The target is an S-protein homolog from Eucalyptus grandis, or possibly one domain of it.

Target sequence: MVDEPVVSVVSALPKGSQAMQIRCKRDGSTAAVIDQALSAGQGCSWAATEKALYRCEAVWARKFAAWEAFQPSRDAGQARVLWRVTEEGFFLRVNGTGWVRKAVWETE

Starting binder sequence: DPAREEAARASAAALREFGIEASDLYVLNVERDASGRPTVYQFRYDDADGRPWFARIEIDADGRITLKRRRIR

The two are predicted to dock like this:
Amino acid sequence: MVDEPVVSVVSALPKGSQAMQIRCKRDGSTAAVIDQALSAGQGCSWAATEKALYRCEAVWARKFAAWEAFQPSRDAGQARVLWRVTEEGFFLRVNGTGWVRKAVWETE
Amino acid sequence: DPAREEAARASAAALREFGIEASDLYVLNVERDASGRPTVYQFRYDDADGRPWFARIEIDADGRITLKRRRIR
Repeated sequence: MVDEPVVSVVSALPKGSQAMQIRCKRDGSTAAVIDQALSAGQGCSWAATEKALYRCEAVWARKFAAWEAFQPSRDAGQARVLWRVTEEGFFLRVNGTGWVRKAVWETE
Repeated sequence: DPAREEAARASAAALREFGIEASDLYVLNVERDASGRPTVYQFRYDDADGRPWFARIEIDADGRITLKRRRIR
């Protein structure tokens, strides 16, 4: 059992495009655990409380998204939870070998 | 952060011009013109029913405001 799962988000958006603005917080909290810009290739991470839900909100150009970046029912027991953000959406690393898209960008 | 607080106040004021009351308003991005004057706010807020939205406010040179918004799924 891992005391503090590490949740990571890496931008795989096109090189040279606008930075993605990302904010993540624990559900029910007013304070963000992440609030920053991510340029292509950059990442951010935080140590999650294993039984708490964390949601992220992001904007990139005229697109926006929100997704559950750490969900206890899905992610409990994982030492690392890794997200890759592309133009096609928000991909969660699974089984160490693959990616599953869990969220998509929406246009304004 | 004073700049973020100013952006939040301006975004809330802009929403009120459209008759929208908001809570938990948080500015995710600000764009500025060459003189440093804000021209775009992108933010999230909760409506009166507690439903979350993303919004974009564009401000022209005359101070006129265009609003686009969508619910967060």

All structures and outcomes described here come from computation, and none was measured in an experiment.

The first mutant carried R4I, and its computed binding went down sharply. In the starting design, R4 on the binder's first helix formed a salt bridge with D35 of the target. Isoleucine is shorter and uncharged and cannot make such a pair. The mutant could not be placed on the target with confidence, so its contacts are unknown, but the lost charge pair may have contributed. The substitution was not kept.

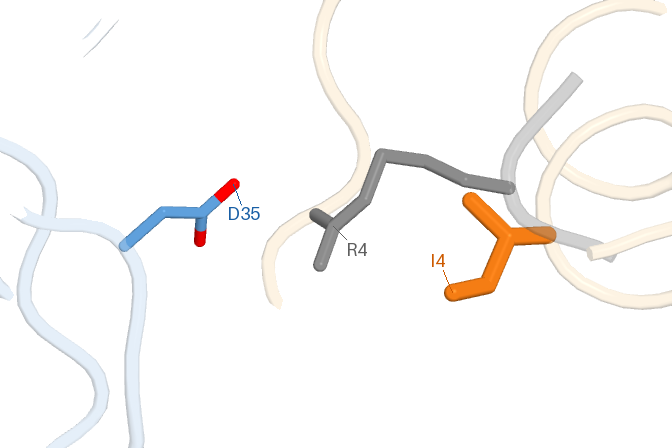
R4I beside target D35, with the old side chain in gray, the new one in orange and the target residue in blue. Each close-up shows one of several predicted models, with close polar atoms joined by dashes; the discussion ignores those that don't recur across predictions.

E58W, on the binder's third strand, was disfavored by the calculation. E58 had formed a salt bridge with R62, a loop residue of the target, and the tryptophan mutant gave no reliable model of the complex. The binder's own R56 and K68 also lay near R62, so removing the glutamate probably left a cluster of positive charges less well compensated. E58 was retained.

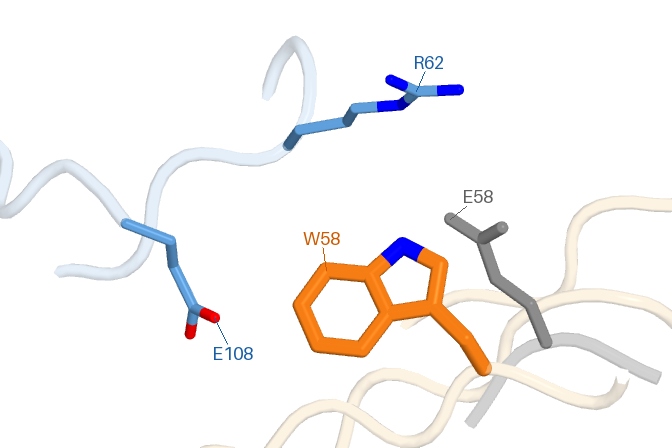
The E58W substitution with target residues R62 and E108.

With Y26H, predicted binding was improved. On the binder's first strand, Y26 had rested against target R23 and D35 and made a hydrogen bond to D35. Histidine still lay against R23 and now made its hydrogen bond to that arginine. An unprotonated imidazole nitrogen can accept a hydrogen bond from a guanidinium group, and the smaller ring may have fitted this polar patch more comfortably. This mutant became the best design so far.

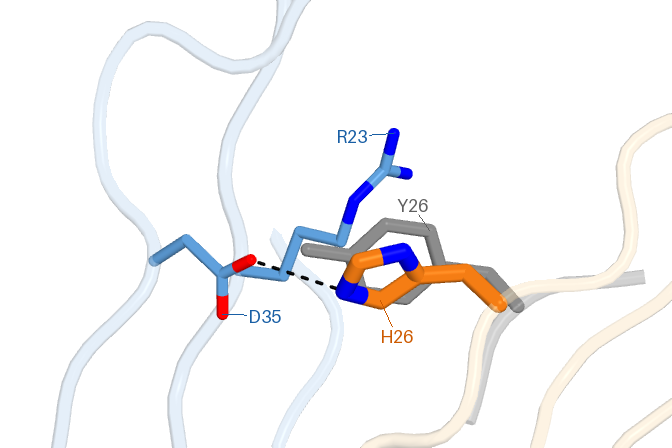
Y26H shown with R23 and D35 of the target.

Adding E31A to that design left predicted binding essentially unchanged. Neither glutamate nor alanine at this first-strand position held a persistent contact with the target, so there was apparently little to lose by trimming the side chain. The substitution was not carried forward.

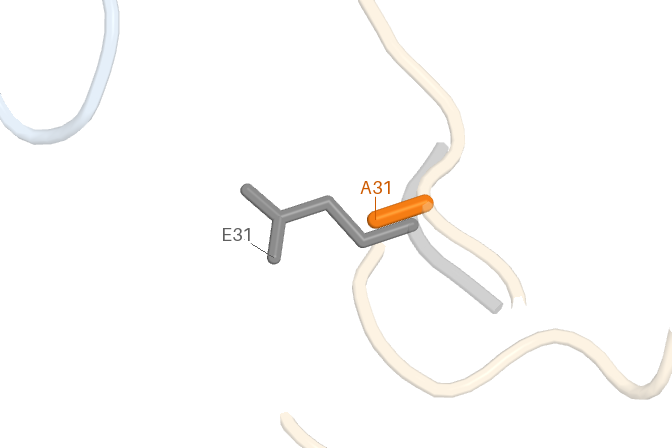
The site of E31A, with no target residue near enough to be drawn.

The H26D mutant was a poorer predicted binder than the best design so far. Aspartate gave up the histidine's hydrogen bond to target R23, but stayed against that residue and formed salt bridges with both R23 and K25. The backbone of binder V27 also gained a hydrogen bond to R23. On the other side of the ledger, binder R4 came close to the like-charged R23, and binder Q42 lost a hydrogen bond to target E108.

The new salt bridges did not translate into a predicted gain. One possible reason is that this patch also contains the acidic D35, and a small ring may suit its mixed charges better than a carboxylate, which is costly to strip of water. H26 stayed.

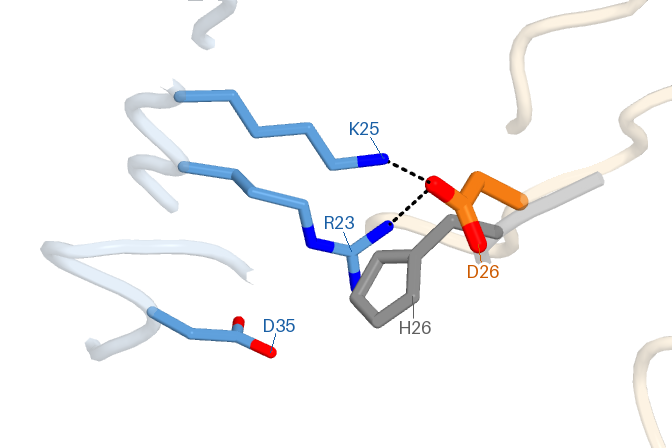
H26D with the target residues R23, K25 and D35.

F54E was expected to hurt severely. In the best design so far, F54 on the third strand lay against F64 of the target, pairing two aromatic side chains. No dependable bound arrangement emerged for the mutant. Glutamate would have removed that nonpolar contact and placed a charge beside a hydrophobic surface, a likely cause of the large drop. The phenylalanine was kept.

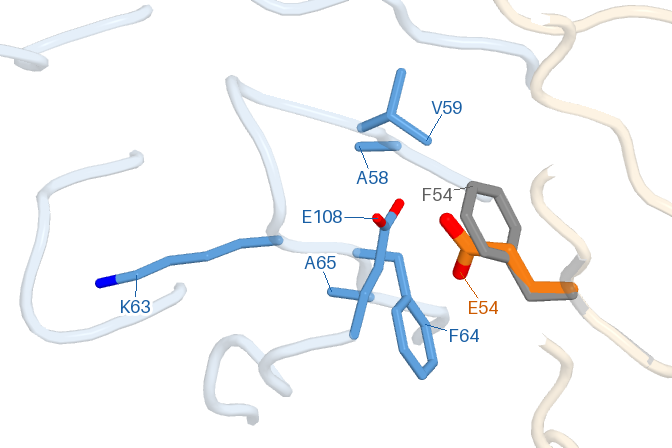
The F54E mutant laid onto the earlier design's pose, with target A58, V59, K63, F64, A65 and E108.

Computed binding also went down with Q42W, on the second strand. Q42 had touched target V59 while making hydrogen bonds to the backbone of A61 and to E108. Tryptophan kept the V59 contact and reached R62, but made neither hydrogen bond. Elsewhere, binder E31 gained a salt bridge with R62 and binder K68 no longer sat near that arginine, while the contacts of binder L28 with R23 and binder R56 with R62 disappeared. The large ring seems to have disturbed its neighbors without making up for the glutamine's polar interactions, and it was not adopted.

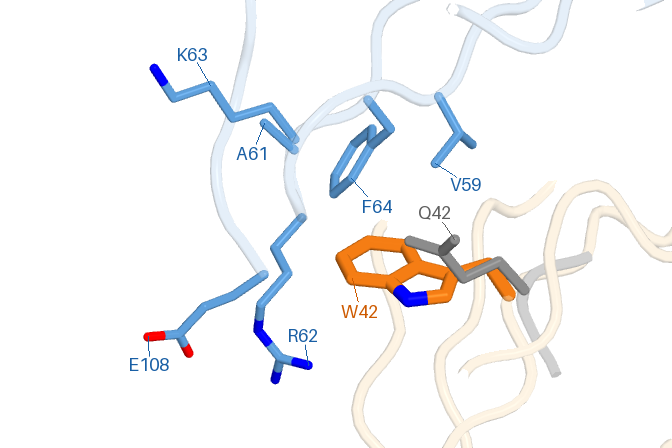
Q42W among target residues V59, A61, R62, K63, F64 and E108.

R56F reduced predicted binding. R56, on the third strand, had lain against target R62 and E108, forming a salt bridge with the glutamate while sitting close to the like charge of the arginine. Phenylalanine touched both residues but carried no charge. Binder E31 gained a salt bridge with R62, whereas binder Q42 lost both its hydrogen bonds and binder L28 lost contact with R23. A rigid aromatic ring may have been awkward to accommodate between these charged side chains. The design kept R56.

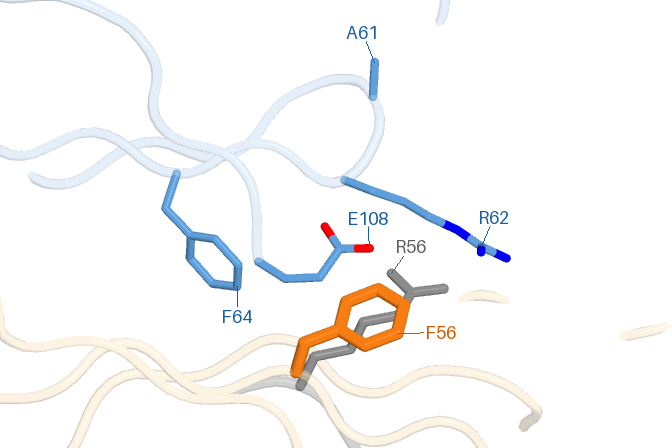
R56F shown with A61, R62, F64 and E108 of the target.

The calculation strongly disfavored L28N. From the first strand, L28 had contacted both R23 and V59 of the target, and the polar asparagine touched only V59. The binder also lost the hydrogen bond from H26 to R23, the contact of N29 with Q21 and that of Q42 with V59. New salt bridges from binder D24 to target R23 and K25 did not offset the predicted loss. Position 28 appeared to need a nonpolar side chain able to cover both the valine and the long stem of the arginine, and the substitution was discarded.

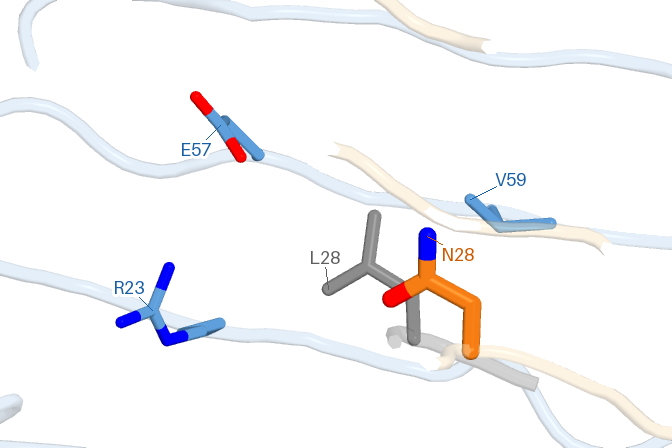
L28N with target residues R23, E57 and V59.

R56M made no appreciable difference to predicted binding. Methionine remained against target R62 but lost the contact and salt bridge with E108. As with phenylalanine, binder Q42 lost its two hydrogen bonds and binder E31 paired with R62. The like-charge approaches of binder residues 56 and 68 to R62 were both gone.

The salt bridge at position 56 was therefore dispensable in this model, as were the Q42 hydrogen bonds, perhaps because relief of repulsion balanced their loss. Unlike phenylalanine, the flexible methionine preserved the contact of binder L28 with R23, which suggests that shape mattered here more than charge. With no gain, R56 remained.

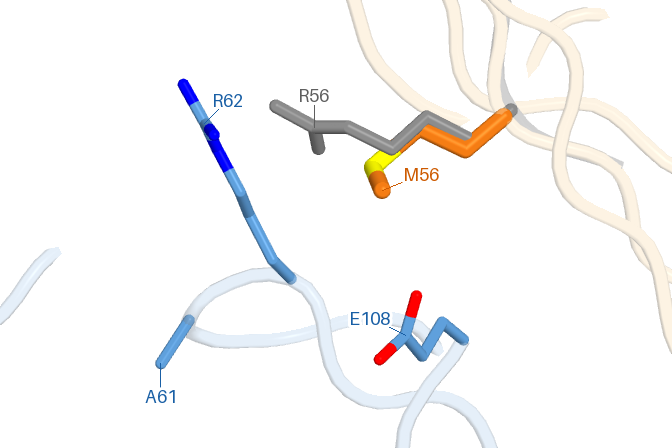
The R56M substitution with target A61, R62 and E108.

N29P produced a far poorer predicted binder. N29, on the first strand, had rested against target Q21, and the position of the proline mutant on the target was uncertain. Proline lacks a backbone amide hydrogen and restricts backbone angles, so it may have distorted the strand that also presents H26 and L28. The result need not mean that the Q21 contact itself was important. N29 was left in place.

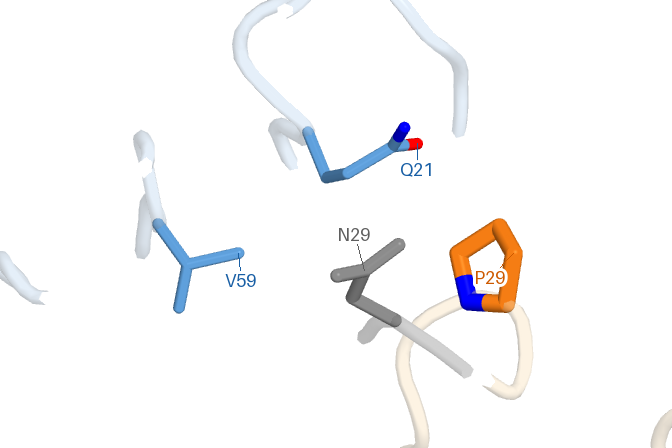
The N29P mutant superimposed on the earlier design's pose, with target Q21 and V59.

Predicted binding was reduced by R4N. The arginine's salt bridge with target D35 was lost, and asparagine found no lasting contact in its place. Both a nonpolar and a neutral polar replacement had now been disfavored at this helical position, supporting the inference that the length and positive charge of arginine were useful. R4 was retained.

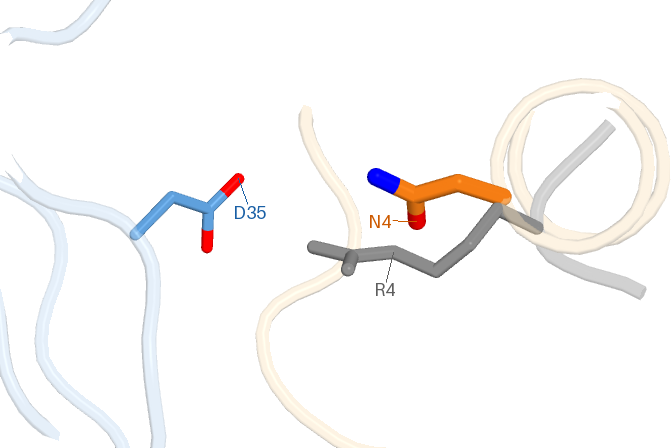
R4N beside D35 of the target.

The L28F substitution was favored by the calculation. Where leucine had touched target R23 and V59, phenylalanine contacted Q21, R23, E57 and V59. Binder D24 gained salt bridges with R23 and K25, while the H26 hydrogen bond to R23 and the N29 contact with Q21 were lost. Those same shifts had accompanied L28N, so they were unlikely to explain the gain by themselves. More probably, the broad ring covered the valine and the nonpolar parts of the surrounding side chains more fully. The mutant became the best design so far, carrying H26 and F28.

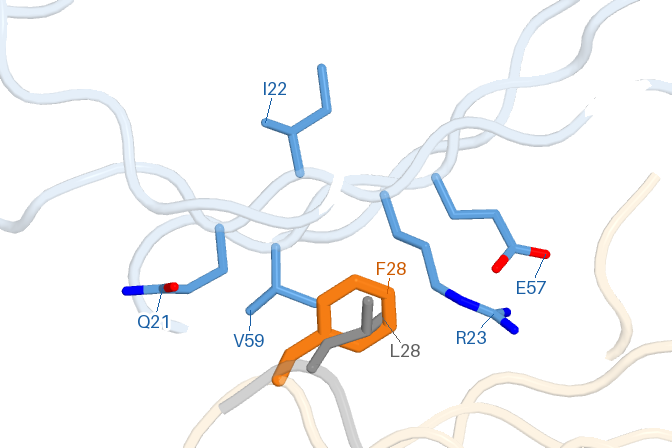
L28F with target residues Q21, I22, R23, E57 and V59.

P52A, on the third strand, had no clear effect on computed binding. Neither proline nor alanine made a consistent contact with the target, and any change in backbone flexibility seemed to matter little. P52 was kept.

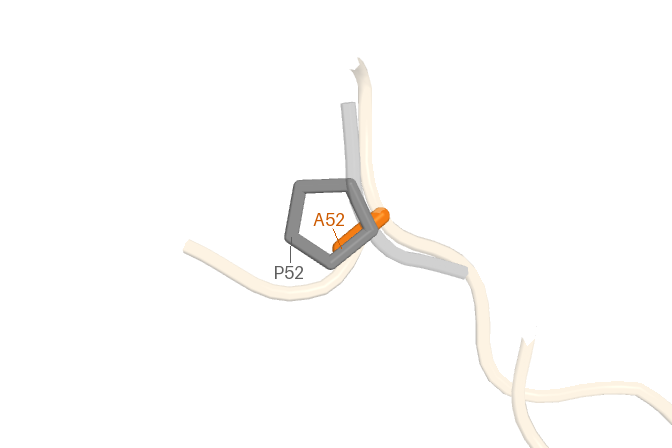
The site of P52A, where no target residue lies close enough to be shown.

With F43L, computed binding went up. Position 43, on the second strand, had no persistent contact with the target as either phenylalanine or leucine, so the contacts do not explain the result. An adjustment within the binder, between the interface residues Q42 and R44, is possible but remains conjecture. L43 joined H26 and F28 in the best design so far.

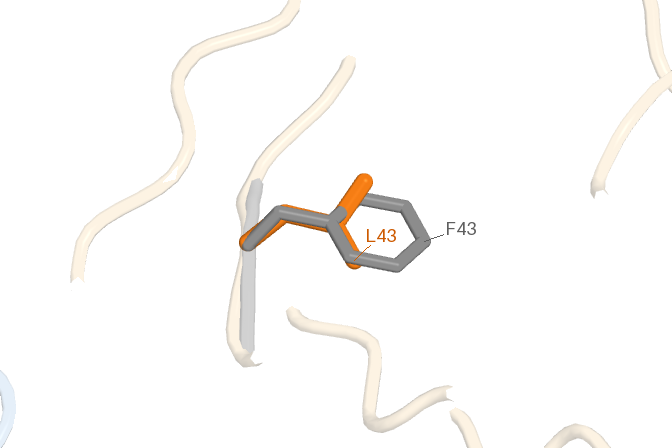
The site of F43L, with no target residue within drawing range.

In that background, the reversion F28L was expected to hurt. Leucine kept the contacts with target R23 and V59 but gave up those with Q21 and E57, and binder D24 lost its salt bridge with R23. Several contacts returned: binder H26 made a hydrogen bond to R23, N29 touched Q21 and Q42 touched V59. Binder R44 also no longer lay near the like-charged R23. These recoveries were not enough, and the advantage of phenylalanine over leucine thus held in two backgrounds. F28 stayed.

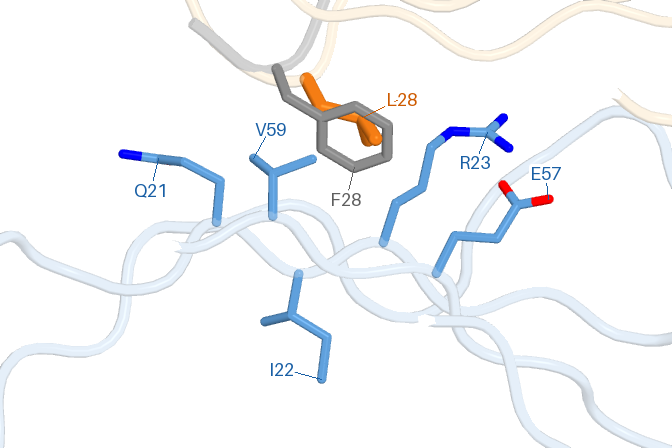
F28L shown with Q21, I22, R23, E57 and V59 of the target.

The best design overall combined Y26H, L28F and F43L. It was a far better predicted binder than the starting design, and its interface was modelled with confidence.

Final binder sequence: DPAREEAARASAAALREFGIEASDLHVFNVERDASGRPTVYQLRYDDADGRPWFARIEIDADGRITLKRRRIR

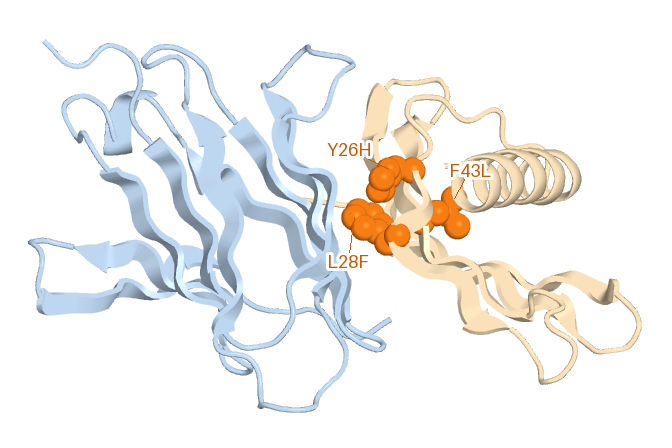
The whole final complex, with the target in pale blue, the binder in pale orange and the side chains that differ from the start as orange spheres.

Against this target, the predictions favored two aromatic anchors surrounded by polar contacts. Binder F28 covered target Q21, R23, E57 and V59, and binder F54 lay against target E57, V59, F64 and A65. Around them, the favored choices were histidine at 26, beside target R23 and D35, arginine at 4 to pair with D35, and glutamate at 58 to pair with R62. Glutamine was preferred to tryptophan at 42, and position 56 accepted the flexible arginine or methionine. Leucine at 43 was favored without touching the target, while alanine at 31 or 52 made little difference. Binder D24, R44 and R70 also contacted the target in the final model, but were never varied.

The calculations argued against asparagine at 28 or glutamate at 54, bulky rings at 42, 56 or 58, loss of the arginine at 4, and proline at 29. They also disfavored aspartate at 26 despite its new salt bridges, which suggests that a close fit to this surface counted for more than added charge pairs.